Side-chain swaps in a nanobody against a YjbQ family protein

The target is a YjbQ family protein from Thermoprotei.

Target sequence: MPLGLRLARLTLDSPGYTAEDLTPAVLGLIRRQRLTNGVVTLYAASPGTAVVLIEYEPELLKDLEELIASLGGRSPVVSEALLGKEASAPVVRGSLETGRFKNFVFIDLSRSPGEKEVVAVLEGVFEGG

Starting nanobody, numbered sequentially along the chain: QVQLVESGGGLVQAGDSLRLSCAASGRNLRLYSMAWFRQAPGKEREFVAAIIGRRGRTYYADSVRGRFTISKDNAKNTVNLRMNSLKSEDTAIYYCAAARYSYDFDDISEDDFTYWGQGTQVTVSS

This is the structural model for those sequences.
């Protein structure tokens, strides 16, 4: 079964120090690229940013932020290392398999408003090519 | 999370102009990429115009280029589509769409957008 690799770069205008749900972007990429079975990986390419699989729920995200601040101090570099720069989930028969109550959440720990980049890597079987 | 409401549709004659507006509630559209799509009876929904990213780069379908203009009004939190020199072929339901992010692709797809309005009818009689 031949495996393919496709890359996409997405950007968002971040106000700084925020969390954004990127699951809709991943679903759009799966449909657009026709990935049927494989893996999607998001990599937070901008400094001070991370991607995690967590429920996109304000109280939970606030708890995560507080924990990360207590462990990483005031260092965005240490905090992003603790959170992680990438997250992956399988795709089975065109369906994203993140598990119950899990979203691809982009976290910007920087206080620098501006465009932030996330690289999406799609690996697997693509319908029609 | 974002609610989009289109307005400004109606019945006009070929050659007329019309302006569609899309108002957002709950969120500041400044941070969003925005687009208009349309669907004529019996056809698939097709791309019309988009305004993408922080710098507001505009894109147009070939069928409307030079006749339609997309713009944002950040003060009113709206995106507008000015349609000049309307043709019977422009008859369709026009949908406003939004996304918090943008992709680095050569074209615009409806799969690129997350939030959609309910649409406004534009009918151009000959």
């Amino acid at each position: 079964m031949p495996l393919g690799l496709r890359l996409a770069r997405l950007t968002l205008d971040s106000p700084g120090y925020t969390a954004e749900d990127l699951t809709p972007a991943v679903l759009g990429l799966i449909r657009r690229q026709r990935l049927t079975n494989g893996v999607v990986t998001l990599y937070a390419a901008s400094p001070g940013t991370a991607v995690v699989l967590i429920e996109y729920e304000p109280e939970l995200l606030k708890d995560l932020e507080e924990l990360i601040a207590s462990l990483g101090g005031r260092s965005p570099v240490v905090s992003e290392a603790l959170l992680g720069k990438e997250a992956s989930a399988p795709v089975v028969r065109g369906s994203l398999e993140t598990g119950r109550f899990k979203n691809f959440v982009f976290i910007d720990l920087s206080r620098s408003p501006g465009e932030k980049e996330v690289v999406a890597v799609l690996e697997g079987v693509f319908e029609g090519g | 999370q974002v609610q989009l409401v289109e307005s400004g549709g109606g019945l006009v004659q070929a050659g007329d102009s019309l302006r569609l507006s899309c108002a957002a509630s709950g969120r500041n559209l400044r941070l969003y990429s925005m687009a208009w799509f349309r669907q004529a009876p019996g056809k698939e929904r097709e791309f019309v115009a988009a305004i993408i990213g922080r710098r507001g780069r505009t894109y147009y379908a070939d069928s409307v280029r030079g006749r339609f203009t997309i713009s944002k009004d950040n003060a009113k939190n709206t995106v507008n589509l000015r349609m000049n020199s309307l043709k019977s072929e422009d008859t369709a339901i026009y949908y406003c769409a939004a996304a918090r992010y943008s992709y680095d692709f050569d074209d615009i797809s409806e799969d690129d957008f997350t939030y959609w309005g309910q649409g406004t009818q534009v009918t151009v009689s000959s």

All structures and outcomes here come from computation, and none has been measured in an experiment.

The first variant swaps Asp107→Val in the binder's CDR3 and gives a predicted loss against the starting design, which serves as the reference until a variant improves on it. Valine keeps the backbone hydrogen bond to target Arg32 but cannot form aspartate's salt bridge, so the missing charge is the likely cost.

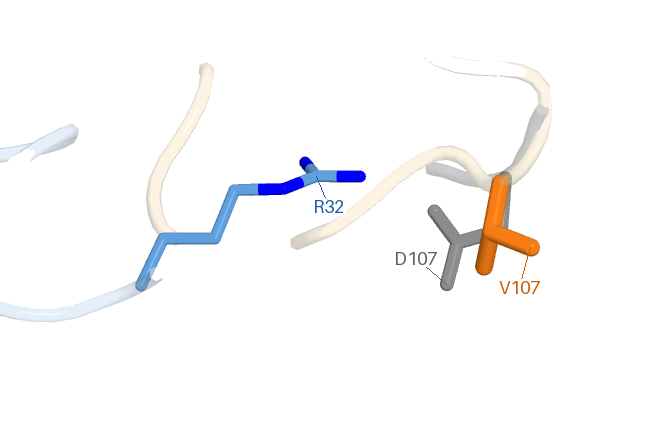
Asp107→Val beside target Arg32, with the old side chain in gray, the new one in orange and the target in blue. In every panel, a dashed line is a polar contact in that particular model; a bond that most other predictions lack is treated as absent in the text.

Asp112→Tyr, also in CDR3, brings a predicted loss. Tyrosine lies against target Arg32 where aspartate formed a salt bridge. That arginine also loses its contact with binder Phe105 and its hydrogen bond to the Asp107 backbone, suggesting that Asp112 helps position it for these neighbors.

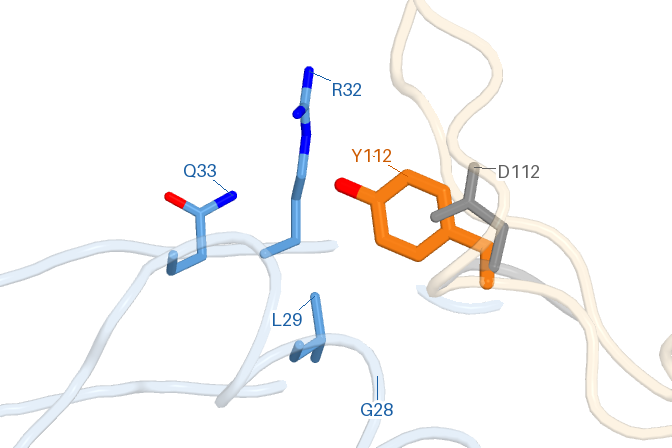
Asp112→Tyr with target Gly28, Leu29, Arg32 and Gln33.

In CDR2, Arg54→Tyr leaves the prediction about level and is not kept. Arginine touches target Asp13 and Glu115 and forms a salt bridge with the former. Tyrosine touches only Asp13, with a backbone hydrogen bond that may offset the lost charge pair.

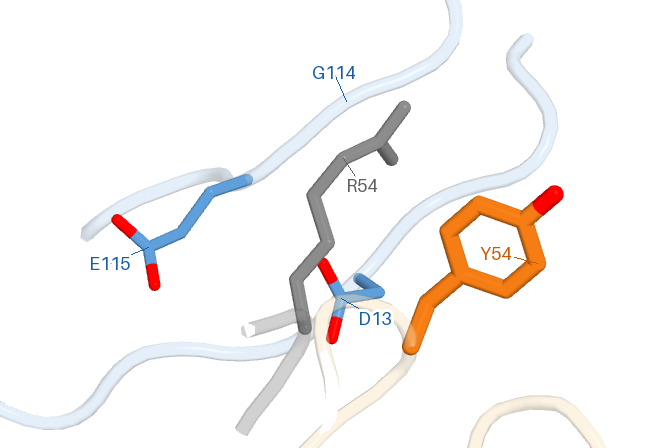
Arg54→Tyr with target Asp13, Gly114 and Glu115.

Combining Phe105→Ala and Ser109→Asn in CDR3 produces a large predicted loss. In the reference, Phe105 rests against target Ala8, Leu29 and Arg32, and Ser109 also meets Arg32. The variant cannot be placed reliably on the target. Removing the ring plausibly empties a hydrophobic contact, but the two swaps cannot be judged separately.

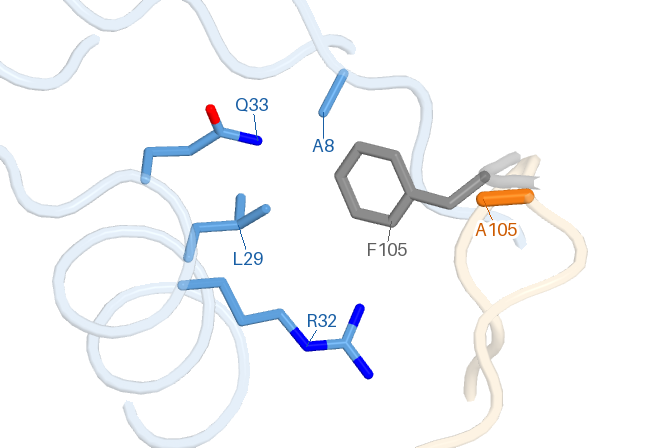
Phe105→Ala with target Ala8, Leu29, Arg32 and Gln33.

Arg54→Lys yields a predicted gain and becomes the reference. Lysine stays against target Asp13 and makes a backbone hydrogen bond to it, while arginine's salt bridge and its contact with target Glu115 disappear. Tyrosine makes the same contacts without a gain, so they do not explain this result.

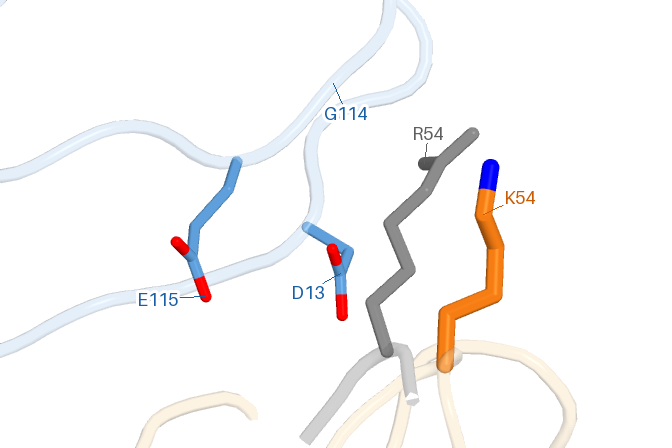
Arg54→Lys with target Asp13, Gly114 and Glu115.

With Ser109→Tyr, the outcome is a large predicted loss. The small serine fits against target Arg32, whereas the tyrosine variant has no dependable binding arrangement. A bulky ring may crowd the CDR3 residues gathered around that arginine.

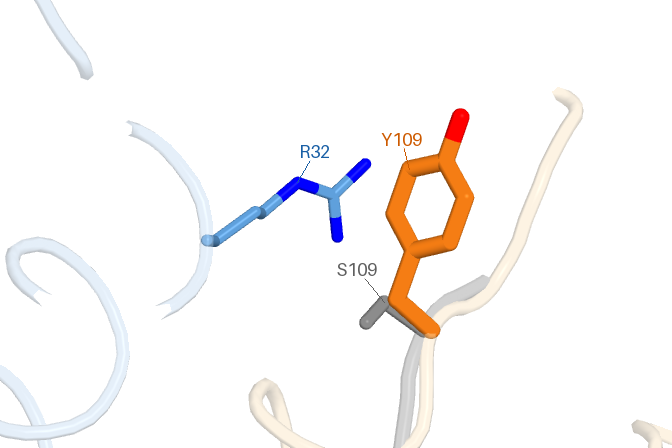
Ser109→Tyr beside target Arg32, with the variant laid onto the earlier design's pose.

Ser102→Asp in CDR3 gives a large predicted loss. Serine pairs backbone to backbone with Thr11 on a target strand and adds a side-chain hydrogen bond to it. With aspartate, the modelled complex becomes uncertain, perhaps because a charge is hard to accommodate so close to the paired backbones.

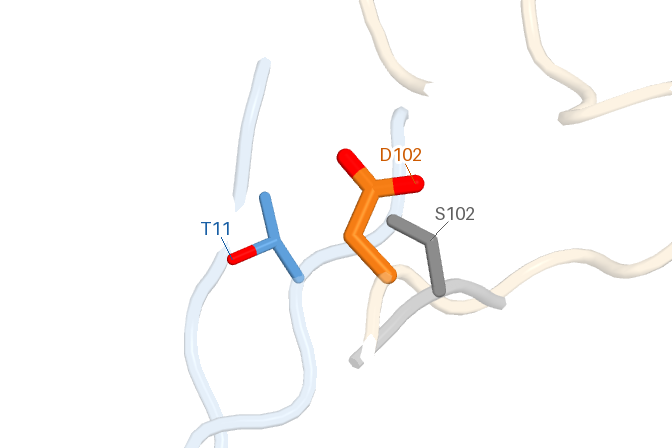
Ser102→Asp beside target Thr11.

The swap Phe105→Leu results in a large predicted loss. Leucine is still hydrophobic, yet the binder no longer finds a convincing position. The surface formed by target Ala8, Leu29 and Arg32 seems to need the size or flat face of the aromatic ring.

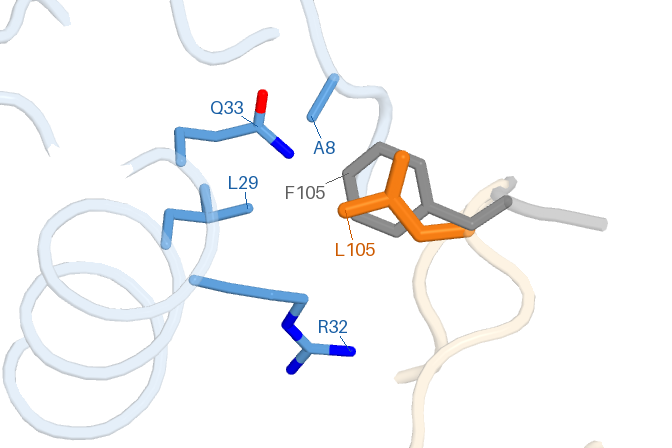
Phe105→Leu with target Ala8, Leu29, Arg32 and Gln33.

A variant with Lys54→Tyr and Phe105→Gln shows a large predicted loss. Tyr54 preserves lysine's contacts with target Asp13, while Gln105 reaches target Arg32 but leaves Ala8 and Leu29. That lost hydrophobic packing is the likelier cause, given how sensitive position 105 is, although Tyr54 may contribute.

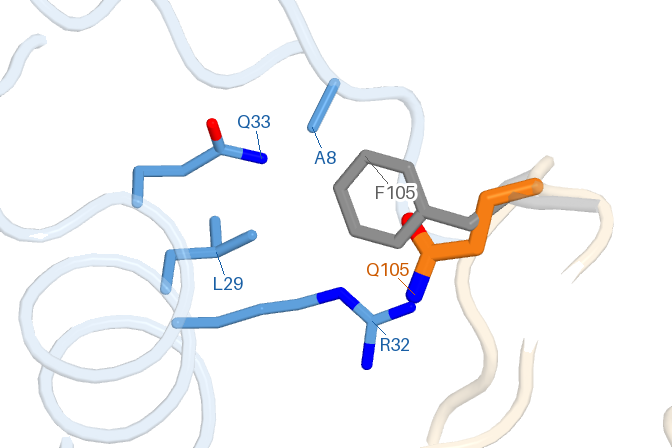
Phe105→Gln with target Ala8, Leu29, Arg32 and Gln33.

Tyr103→Pro in CDR3 makes little predicted difference, and the reference stands. Tyrosine lies against target Leu10, Ala25 and Leu29 and hydrogen-bonds to the Ala25 backbone, whereas proline only grazes Arg9, Leu10 and Leu29. Binder Ser102 meanwhile trades its side-chain hydrogen bond to target Thr11 for one from its backbone. The tyrosine ring and hydroxyl appear dispensable.

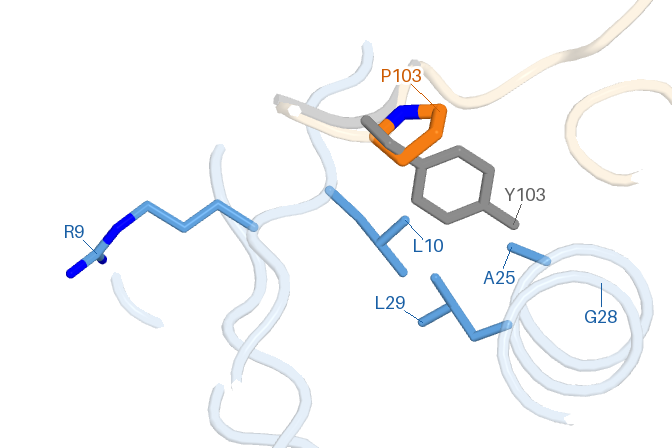
Tyr103→Pro with target Arg9, Leu10, Ala25, Gly28 and Leu29.

Together, Tyr32→Pro in CDR1 and Ser109→Asp in CDR3 bring a predicted gain, and both enter the reference. Binder Tyr32 has no steady target contact, and proline just brushes target Thr11. Asp109 lies against target Arg32 as serine does, without a salt bridge. Elsewhere, binder Arg30 settles against target Asp13 and Pro15 and recovers the Asp13 salt bridge seen in the starting design. Binder Leu31 leaves Asp13, and binder Lys54 and Arg100 lose hydrogen bonds to it. Proline may reshape CDR1, but this variant isolates neither swap.

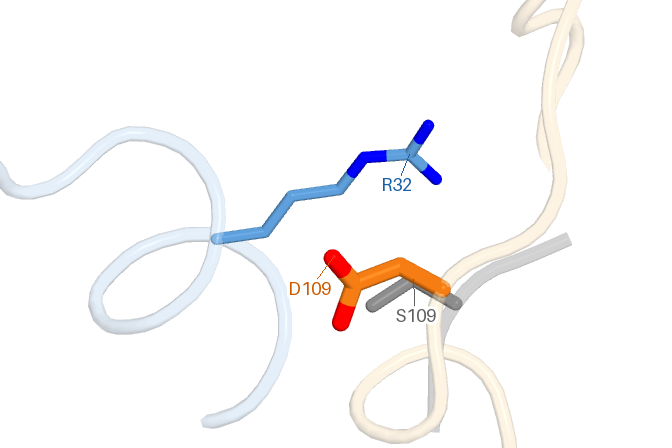
Ser109→Asp beside target Arg32.

The reversal Lys54→Arg comes out about even in the prediction, so lysine stays. In the current reference, Lys54 touches target Asp13 and Glu115 and forms a salt bridge with Asp13. Arginine touches both without the bridge. Lysine's earlier advantage may depend on the surrounding loops.

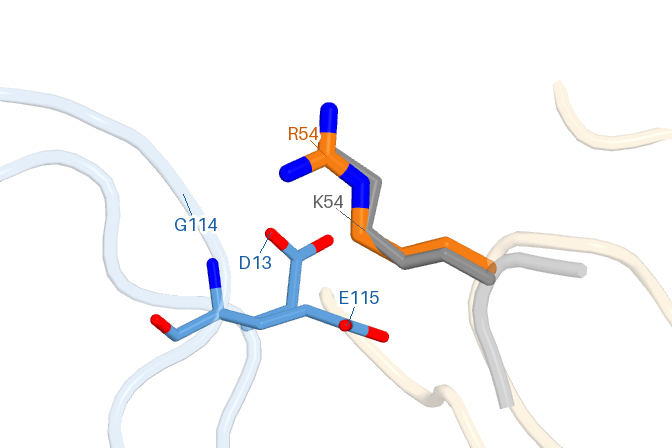
Lys54→Arg with target Asp13, Gly114 and Glu115.

Lys54→Asn produces no clear predicted change and is set aside. The shorter, neutral side chain keeps target Glu115 but gives up Asp13, while binder Asn28 gains a hydrogen bond to target Glu20. Either that bond compensates or the charge at position 54 matters little.

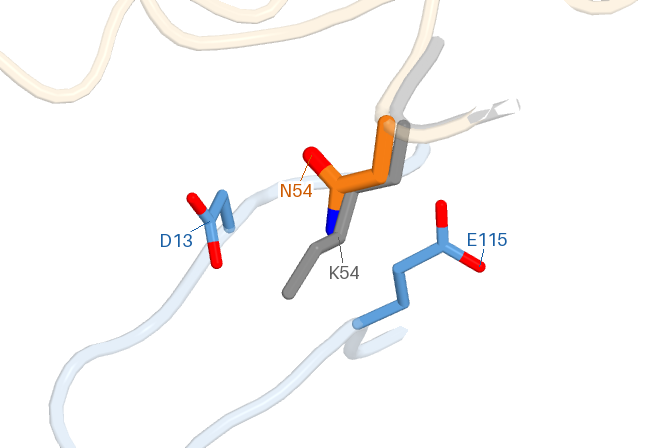
Lys54→Asn with target Asp13 and Glu115.

Swapping Tyr103→Leu gives a predicted gain, and this variant is the new reference. Leucine retains the contacts with target Leu10 and Leu29 and drops the hydrogen bond to the Ala25 backbone. A branched aliphatic side chain may fit those leucines better than tyrosine or the shorter proline. Binder Asn28 also bonds to target Glu20, though that bond accompanies no gain in the Asn54 variant.

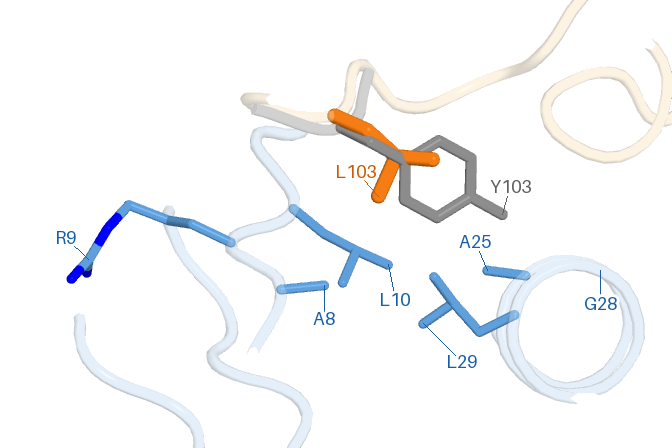
Tyr103→Leu with target residues including Leu10, Ala25 and Leu29.

Pairing Lys54→Arg with Asp109→Ser is neutral in the prediction, and neither is carried forward. Arg54 keeps the contact with target Glu115 but lacks lysine's salt bridge to Asp13. Ser109 meets target Arg32 as aspartate does. Both reversals seem tolerated, unless their effects cancel.

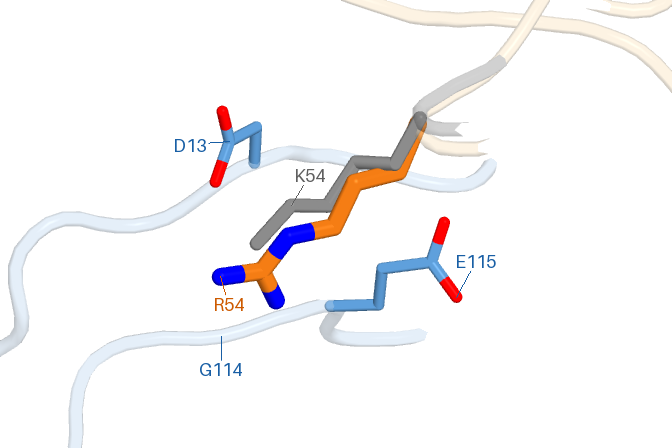
Lys54→Arg with target Asp13, Gly114 and Glu115.

After Ser102→Thr, the prediction is essentially unchanged, and serine remains. Both residues pair with the backbone of target Thr11. Set beside the aspartate result, this suggests that the site accepts small, uncharged side chains that preserve the pairing.

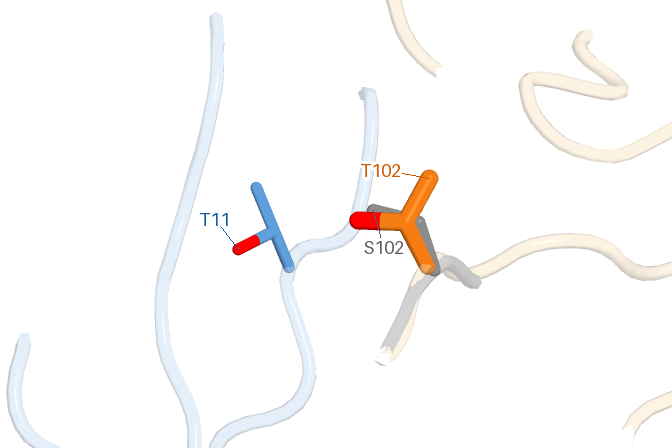
Ser102→Thr beside target Thr11.

Asp109→Ser alone gives neither a predicted gain nor a loss, so aspartate stays. Either residue rests against target Arg32, and the charge appears unnecessary. This points to binder Pro32 as the likelier source of the earlier paired gain, although that swap is never tested alone.

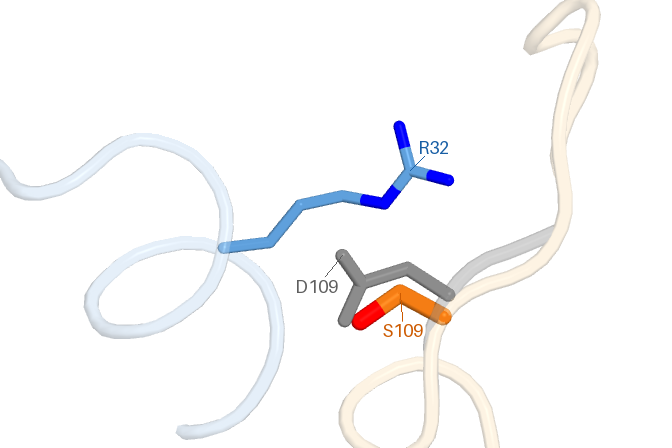
Asp109→Ser beside target Arg32.

In CDR1, Arg30→His leads to a predicted loss. Histidine still touches target Asp13, but a hydrogen bond replaces the salt bridge and the contact with target Pro15 is gone. Being shorter and mostly uncharged, it probably lacks the reach and attraction that arginine supplies.

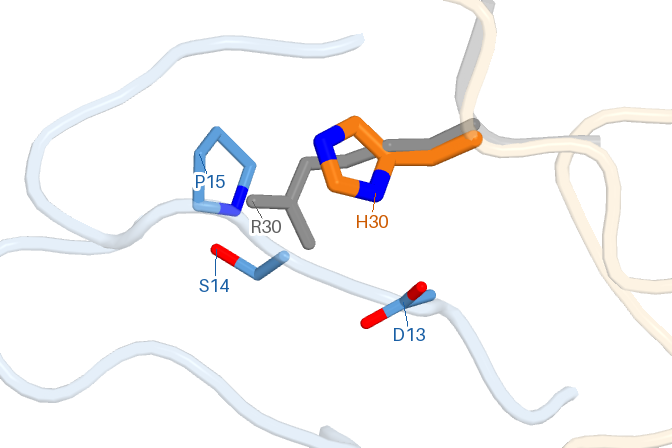
Arg30→His with target Asp13, Ser14 and Pro15.

The best design overall carries Tyr32→Pro, Arg54→Lys, Tyr103→Leu and Ser109→Asp. It shows a large predicted gain over the start, with a confidently modelled interface.

Final sequence: QVQLVESGGGLVQAGDSLRLSCAASGRNLRLPSMAWFRQAPGKEREFVAAIIGKRGRTYYADSVRGRFTISKDNAKNTVNLRMNSLKSEDTAIYYCAAARYSLDFDDIDEDDFTYWGQGTQVTVSS

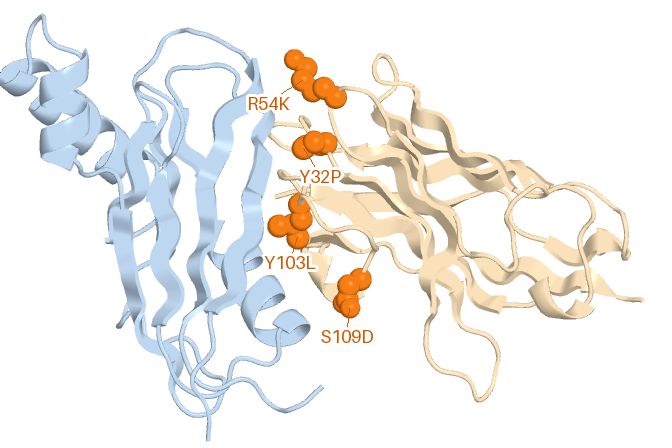
The whole final complex, with the target in pale blue, the binder in pale orange and the side chains that differ from the start as orange spheres.

Against this target, the predictions favor a CDR3 that pairs with a strand and covers the adjoining hydrophobic surface. Binder positions 102 and 104 bond to the backbones of target Thr11 and Arg9, with serine or threonine suiting 102. Leucine is preferred at 103, against target Leu10 and Leu29, and phenylalanine at 105, against target Ala8, Leu29 and Arg32.

Around that core, the predictions favor complementary charges: binder Asp107 and Asp112 for target Arg32, and binder Arg30 for target Asp13, possibly helped by proline at binder position 32. Salt bridges from binder Arg100 to target Glu20 and from binder Asp111 to target Arg31 are modelled but untested by swaps. Binder position 54 is fairly tolerant, and 109 accepts serine or aspartate. The changes to avoid are removing the ring at 105, placing aspartate at 102, adding a bulky ring at 109, and giving up the charges at 30, 107 or 112.